Changes to a nanobody against tRNA-specific adenosine deaminase

Target, tRNA-specific adenosine deaminase from an Alphaproteobacteria bacterium: MTDPFTENDHSCMRAALEEANRAAARDEVPIGAIITDEQGKIVARTGNQTRERSDPCAHAEILAIRAACESVNSQRIPNYTLYVTLEPCAMCAAAISFARISRVIFGASDQKGGGILHGGEFYTQPTCHHKPNVQHGLMAEACGEILKNFFKRKR

Starting nanobody, numbered sequentially along the chain: QVQLVESGGGSVQAGGSLRLSCAASGRTSSIFDMAWFRQAPGKERENVAVIFLSDGVTYYAESVKGRFTISRDNAKNTVYLQMNSLKPEDTAVYYCAALALVGSYSKYYHYPTYWGQGTQVTVSS

Predicted starting complex, target first:
């Protein structure tokens, strides 16, 4: 089987997993996100901070989008790629669209909380005006394992 | 694939110091971070300190902050736990752990934890 992901995609998802592991060390849900520019260079790397910030919206994706947009002084980052360890929820799926991100890669699927393949499936809705290219499954087993270990308090 | 060997445990009086070592061998390039855990009799295993190998950032349990220091020697694939101002409550079996990312193809990566056999630390009053 041909691997559908580039070497840079693997490096970036590895970096997202590192951010998830740092979140776990901070007693946060271990979800990590990476944003790369048009050349594949990392411009933001974040982990979940909802407990630290007392902010239910402080998901890794939201924090990464904000950091990337601030770094280029723009509300839109077309042709950028977002990597995240878990399927984005409805909120984050919409934020990705608002930011005009062109490509999203996520690791593990989330049947209960995901908003792309599951739930409301935001990118299929008539009010979604920008649809990124979506790929998933990159390091899915590892992305799932870190979540399972965190909730079982194993390490 | 990764083997960890702890050393440096022993008995010490309260207020004393010990330095634990953990030597990693095998597929050490797959390791993300290394950590020290401890388990006292009748208690659950708890994380004591973590060092992230990519940038050397560290994390400590609140109960040991300011007293314990995790560090590394990349030339020898070894991490250390310097334990100062030891208290009887620090008595436990100390375990070295390594978190690795193993795999090379699409979804077929795993995030295993490798454990050492443990070393006893006893702090007497």
């Amino acid at each position: 089987m041909t691997d559908p992901f580039t070497e840079n995609d693997h490096s970036c998802m590895r970096a997202a997993l590192e951010e998830a592991n740092r979140a776990a060390a901070r007693d946060e849900v271990p979800i990590g996100a990476i944003i790369t520019d048009e050349q594949g260079k990392i411009v933001a790397r974040t982990g979940n901070q909802t407990r630290e910030r007392s902010d239910p919206c402080a998901h890794a994706e939201i924090l990464a989008i904000r950091a990337a947009c601030e770094s280029v002084n723009s509300q839109r980052i077309p042709n950028y790629t977002l990597y995240v360890t878990l399927e984005p929820c409805a909120m984050c799926a919409a934020a990705i669209s608002f930011a005009r991100i062109s490509r999203v890669i996520f690791g593990a699927s989330d049947q209960k909380g995901g908003g792309i393949l599951h739930g409301g499936e935001f990118y299929t809705q008539p009010t979604c005006h920008h649809k990124p290219n979506v790929q998933h499954g990159l390091m899915a087993e590892a992305c799932g394992e870190i979540l399972k270990n965190f909730f079982k308090r194993k390490r | 694939q990764v083997q960890l060997v702890e050393s440096g445990g022993g008995s010490v009086q309260a207020g004393g110091s010990l330095r634990l070592s953990c030597a990693a061998s095998g597929r050490t390039s797959s390791i993300f971070d290394m950590a020290w855990f401890r388990q006292a009799p009748g208690k659950e295993r708890e994380n004591v300190a973590v060092i992230f190998l990519s940038d050397g950032v560290t994390y400590y349990a609140e109960s040991v902050k300011g007293r314990f220091t995790i560090s590394r020697d990349n030339a020898k694939n070894t991490v250390y736990l310097q334990m100062n101002s030891l208290k009887p409550e620090d008595t436990a079996v100390y375990y070295c752990a390594a978190l690795a990312l193993v795999g090379s193809y699409s979804k077929y990566y795993h995030y295993p934890t490798y454990w050492g056999q443990g070393t006893q630390v006893t702090v007497s009053s």

All structures here, and every rise or fall in binding, are computational estimates rather than measurements.

1. The first change was D55E, in the binder's CDR2, where D55 formed a salt bridge with R22 on a target helix. The predicted outcome for binding was a large decline. The variant could not be placed reliably on the target, so there were no new contacts to inspect. Glutamate keeps the charge but adds a methylene, which suggests that the pairing with R22 depended on reach as well as charge. The starting design remained the incumbent.

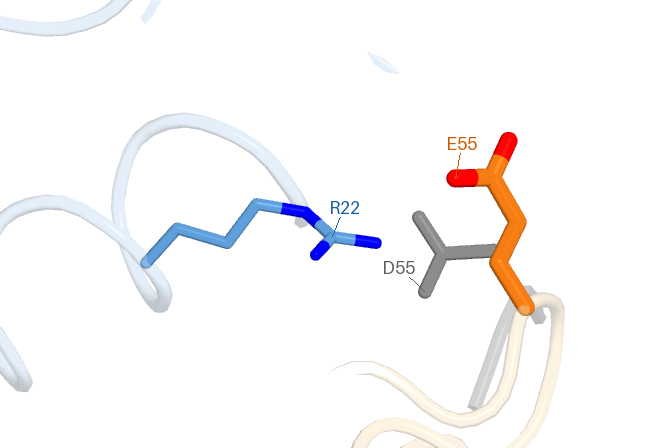
D55E near target R22, with the old side chain in gray, the new one in orange and target residues in blue, as in all the close-ups. Throughout, dashed lines are the polar contacts of just the one model drawn; the text counts only contacts that most of the models share.

2. F52I changed another CDR2 residue, whose ring lay against target N21, R22 and A25. Per the model, binding relative to the incumbent moved sharply downward, and no dependable complex emerged. Isoleucine is also hydrophobic, but it branches close to the backbone and has no flat face. The broad phenyl ring probably covered this stretch of helix in a way that greasiness alone could not. F52 stayed.

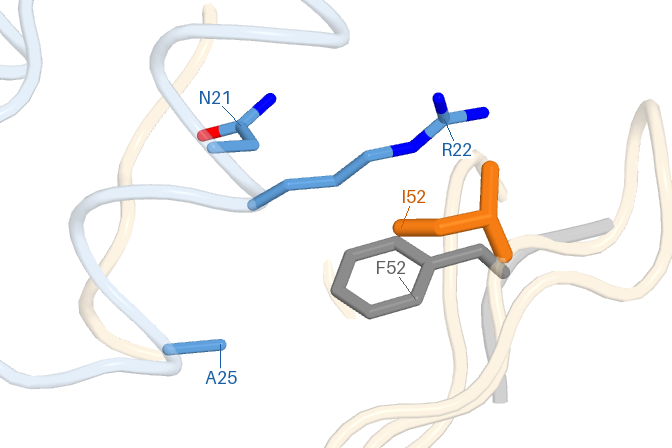
F52I with target residues N21, R22 and A25.

3. Next came Y111A in CDR3. The tyrosine hydrogen-bonded to target N21, rested against N21, A142 and I146, and made a backbone hydrogen bond to E145. On the target, the prediction was a large improvement. A111 gave up N21 but kept the contacts with A142 and I146 and the bond to E145. Elsewhere, binder L99 came to rest against N21, and binder H110 against E145. The ring may have been too bulky for the spot, so that removing it let its neighbors settle, which would be worth more than the lost hydrogen bond. Y111A was carried forward in the new incumbent.

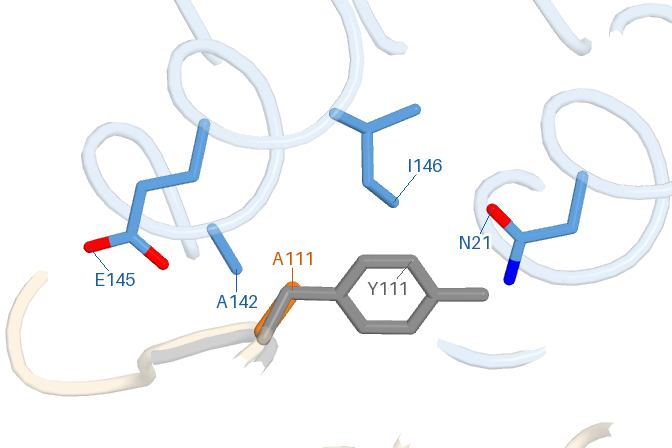
Y111A with target residues N21, A142, E145 and I146.

4. Y59D replaced a tyrosine on the CDR2 side of the binder that leaned on target A25 and R26. Judged against the incumbent, this variant showed a large loss in predicted affinity. D59 found no lasting contact with the target, and the binder shifted position. Over in CDR3, S106 lost its backbone hydrogen bond with target M139, and Y109 lost both its hydrogen bond and its packing with target H10. An acid near R26 might look attractive, but aspartate is short and offers little surface. The ring probably helped hold the whole binder in register, and it was retained.

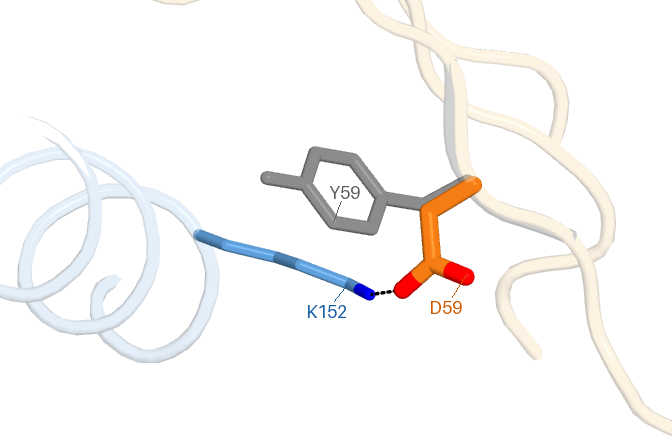
Y59D with target residue K152, showing the earlier binder overlaid on the new pose.

5. F52D put an acid in place of the ring that covered target N21, R22 and A25. The computed result was a steep decline in binding, with no trustworthy placement of the binder. Aspartate could in principle pair with R22, but it removes most of the contact surface and brings a negative charge near target E18. Taken with F52I, this pointed to the missing ring as the likely common problem. The incumbent stood.

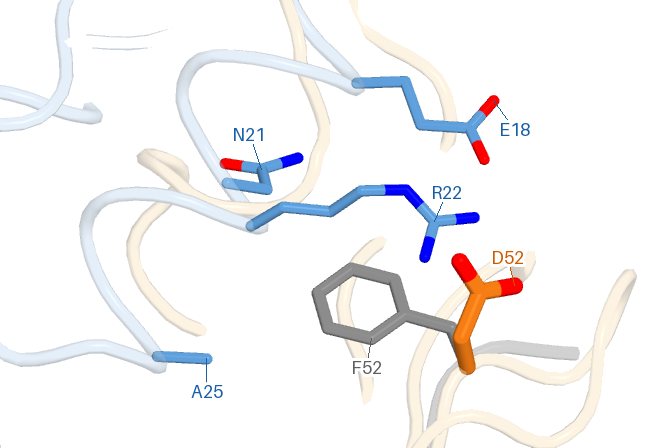
F52D overlaid on the earlier pose, with target residues E18, N21, R22 and A25.

6. V50L lengthened a CDR2 side chain that only grazed target A25. Modelled binding fell far below the incumbent's, and the variant had no well-defined pose. So light a contact does not explain so large an effect. One possibility is that valine, which suits a beta strand, supported the surrounding binder residues, and that the longer leucine crowded them. V50 was kept.

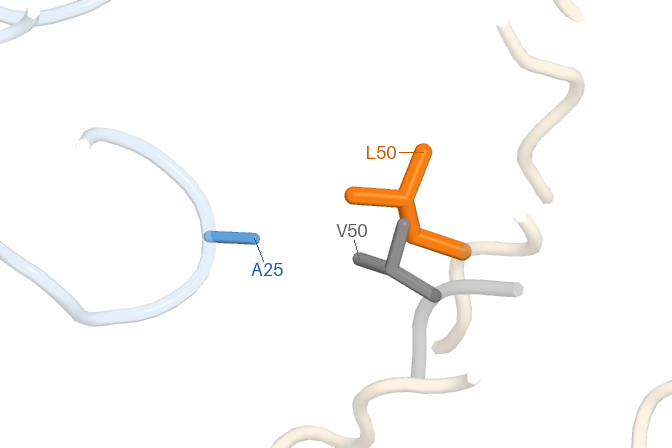
V50L with target residue A25.

7. Y59K returned to the tyrosine lying against target A25 and R26. The expected effect on the target was a clear impairment. K59 only brushed those residues, while binder S106 lost its backbone bond with target M139 and binder A111 lost contact with target I146. Lysine has more reach than aspartate, but it is narrow and flexible, and its charge is unwelcome beside an arginine. Since both charges did worse here and both loosened CDR3, the ring's packing was probably what mattered. The change was dropped.

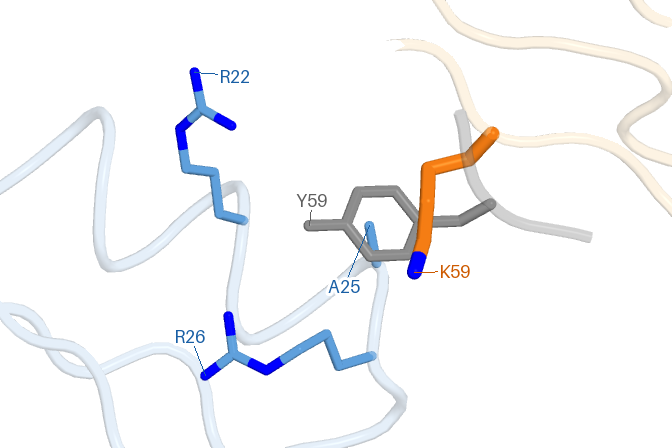
Y59K with target residues R22, A25 and R26.

8. F52N tried a neutral amide where the phenylalanine met target N21, R22 and A25. Set against the incumbent, it gave a large loss in computed affinity, and its position on the target was uncertain. Asparagine is about the size of aspartate but uncharged, so charge alone was unlikely to explain the F52D result. Aliphatic, acidic and polar replacements had now all fared badly, consistent with a need for a large, flat side chain. The incumbent kept F52.

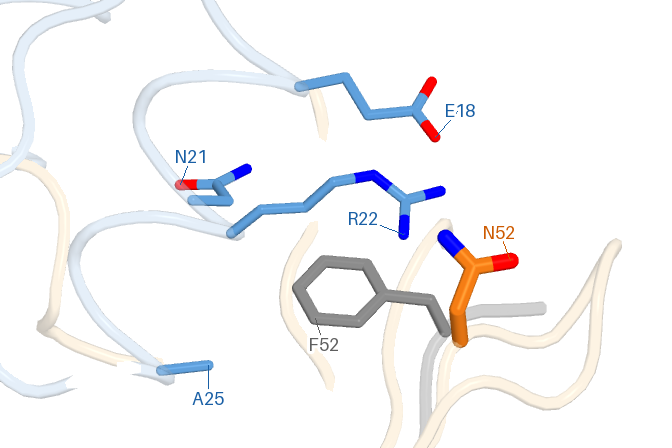
F52N overlaid on the earlier pose, with target residues E18, N21, R22 and A25.

9. L99T altered the CDR3 leucine that had sat against target N21 since Y111A. The outcome predicted for binding was a severe decline, and the model did not settle on a complex. Threonine is shorter and more polar, so it may have left a gap beside N21, where the ring of Y111 was already gone. Its hydroxyl could in theory bond to an asparagine, but nonpolar bulk seemed to serve better. L99 remained.

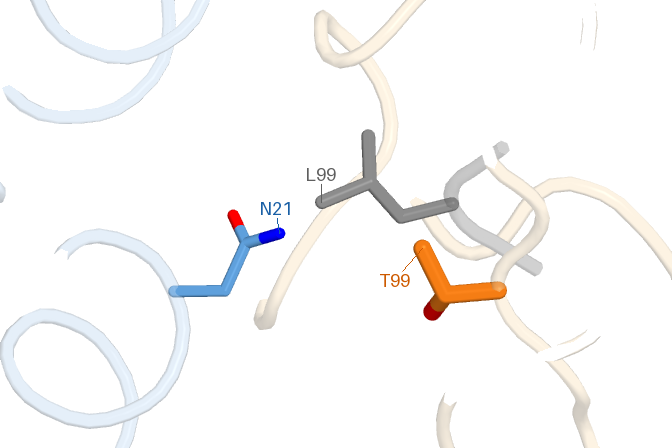
L99T with target residue N21.

10. K107W changed a CDR3 lysine that made only glancing contact with target G137, M139, A140 and E141. According to the model, binding moved well down from the incumbent, and no credible pose was found. The lysine's faint contacts give little explanation. A rigid indole may not have fitted along this part of the target, and the change also removed a positive charge near E141. It was not carried forward.

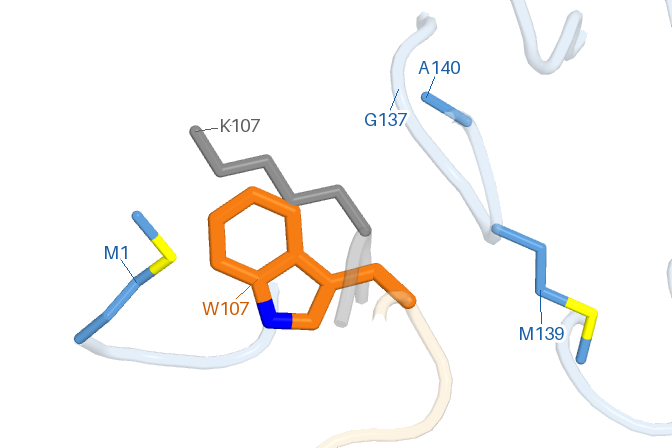
K107W with target residues M1, G137, M139 and A140.

11. S106N involved the adjacent CDR3 serine, whose backbone hydrogen-bonded to the backbone of target M139. On this target it came out as a probable major impairment, with no reliable binding arrangement. Asparagine has the same backbone groups, so the contact alone does not account for the result. Backbone pairing does require a close approach, however, and the larger side chain may have obstructed that or altered the loop's shape. The serine stayed.

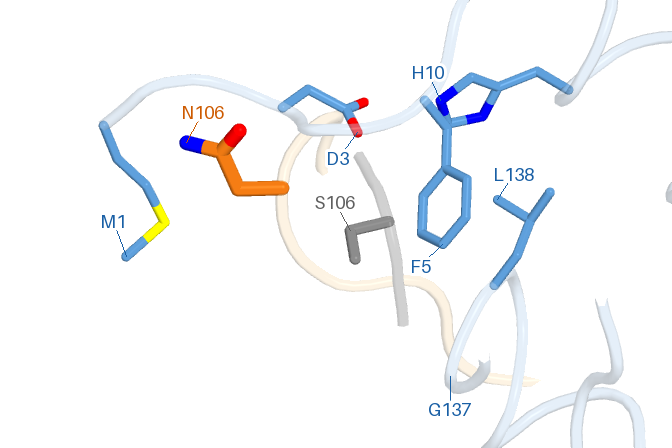
S106N overlaid on the earlier pose, with target residues M1, D3, F5, H10, G137 and L138.

12. H110R changed a CDR3 histidine that lay against target E141 and E145 and hydrogen-bonded to both. Compared with the incumbent, the variant showed a clear gain in predicted affinity. R110 still lay against both glutamates, and a salt bridge with E145 took the place of the histidine's hydrogen bonds. Histidine is mostly uncharged at neutral pH, whereas arginine stays positive and reaches farther, so it was probably a better match for this acidic patch. The design carrying Y111A and H110R became the incumbent.

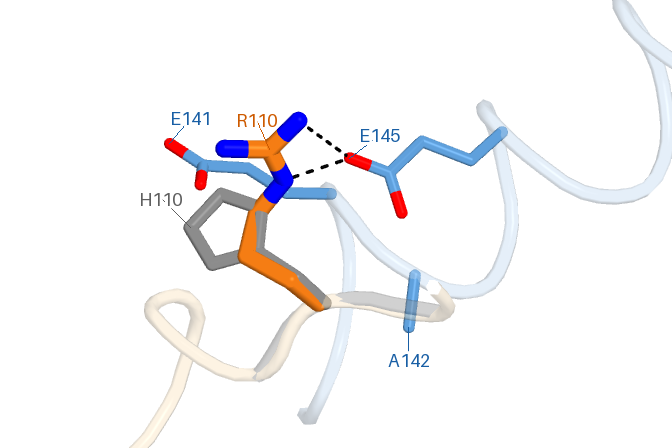
H110R with target residues E141, A142 and E145.

13. D33N swapped an acid for its amide in CDR1, where D33 formed a salt bridge with R155, the target's last residue. The modelled outcome was a clear decline in binding. N33 lost the bridge and only skimmed target N21, and the binder's framework residue F37 also lost contact with R155. The two side chains are nearly the same shape, so the charge was the likely difference. It may have held the end of the target chain where F37 could reach it. D33 was retained.

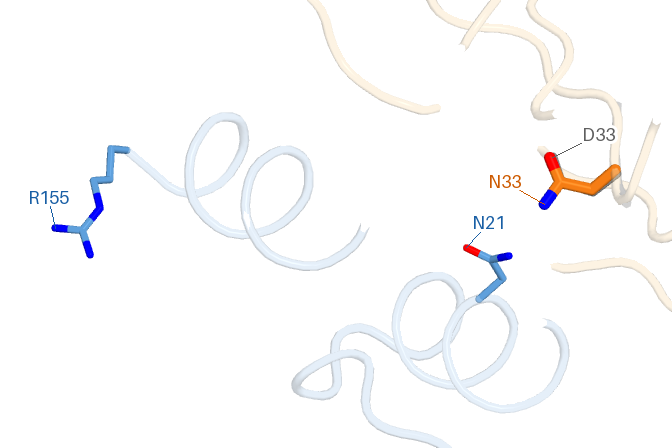
D33N with target residues N21 and R155.

14. D55I placed a hydrophobic residue at the CDR2 position that formed the salt bridge with target R22. Relative to the incumbent, computed binding dropped steeply, and the binder could not be positioned with any certainty. Isoleucine offers the arginine neither a charge nor a hydrogen-bond acceptor, and its branched shape may also have suited the loop poorly. The incumbent was unchanged.

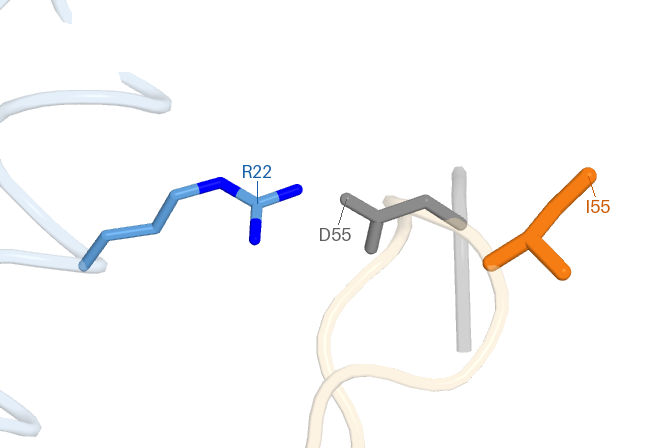
D55I overlaid on the earlier pose, with target residue R22.

15. D55N replaced the same aspartate, the partner of target R22, with a neutral side chain of similar size. The forecast on the target was a large impairment, again without a dependable complex. Glutamate had kept the charge but changed the length, while asparagine kept the length but lost the charge. Together with D55I, these results suggested that the position needed both properties. D55 stayed.

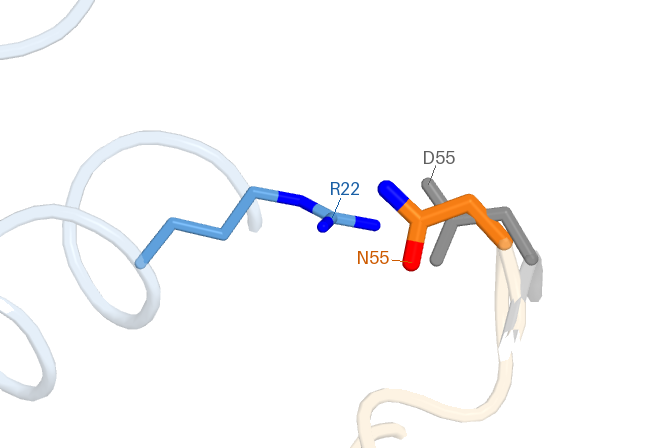
D55N overlaid on the earlier pose, with target residue R22.

The best design overall carried Y111A and H110R. Its predicted binding was far better than the starting nanobody's, and its interface was modelled with confidence.

Final sequence: QVQLVESGGGSVQAGGSLRLSCAASGRTSSIFDMAWFRQAPGKERENVAVIFLSDGVTYYAESVKGRFTISRDNAKNTVYLQMNSLKPEDTAVYYCAALALVGSYSKYYRAPTYWGQGTQVTVSS

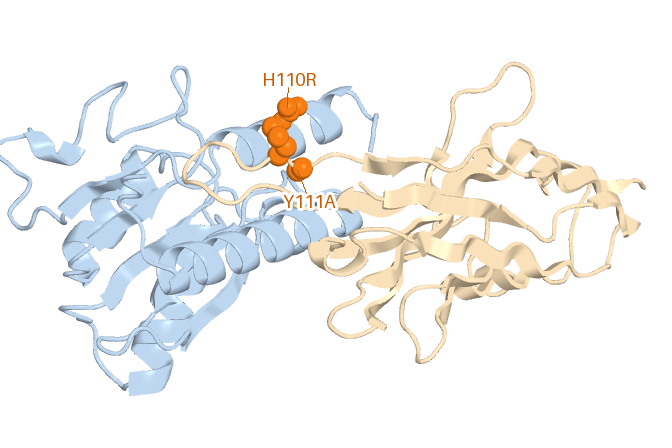
The final complex, with the target in pale blue, the binder in pale orange and the side chains that differ from the start as orange spheres.

Along the target helix running through R14 to R26, the predictions favor broad hydrophobic cover and a precisely placed acid. On the binder, that means rings at F52 and Y59, leucine at 99 against target N21, and the short, charged D55 facing target R22. Binder F32 and L101 also lie against this helix, and S54 hydrogen-bonds to target E18 and R22, although those positions were not varied. At the target's C-terminus, the favored partner for R155 is the negative charge of binder D33, with F37 alongside.

Across target M139 to I146, the predictions favor a CDR3 that can lie close. Binder S106, K107 and Y109 pair backbone to backbone with target M139, E141 and A142, respectively, and Y109 also engages target H10. The preferred side chains are small at binder 106, positive at 110 beside the target's glutamates, and small and nonpolar at 111 against target A142 and I146.

The predictions argue against giving up the rings at binder 52 and 59, neutralizing D33 or D55, lengthening D55, or trading L99 for a small polar residue. They also discourage added bulk at binder 50, 106 and 107, where slight or backbone-only contact did not mean that a larger side chain would be tolerated.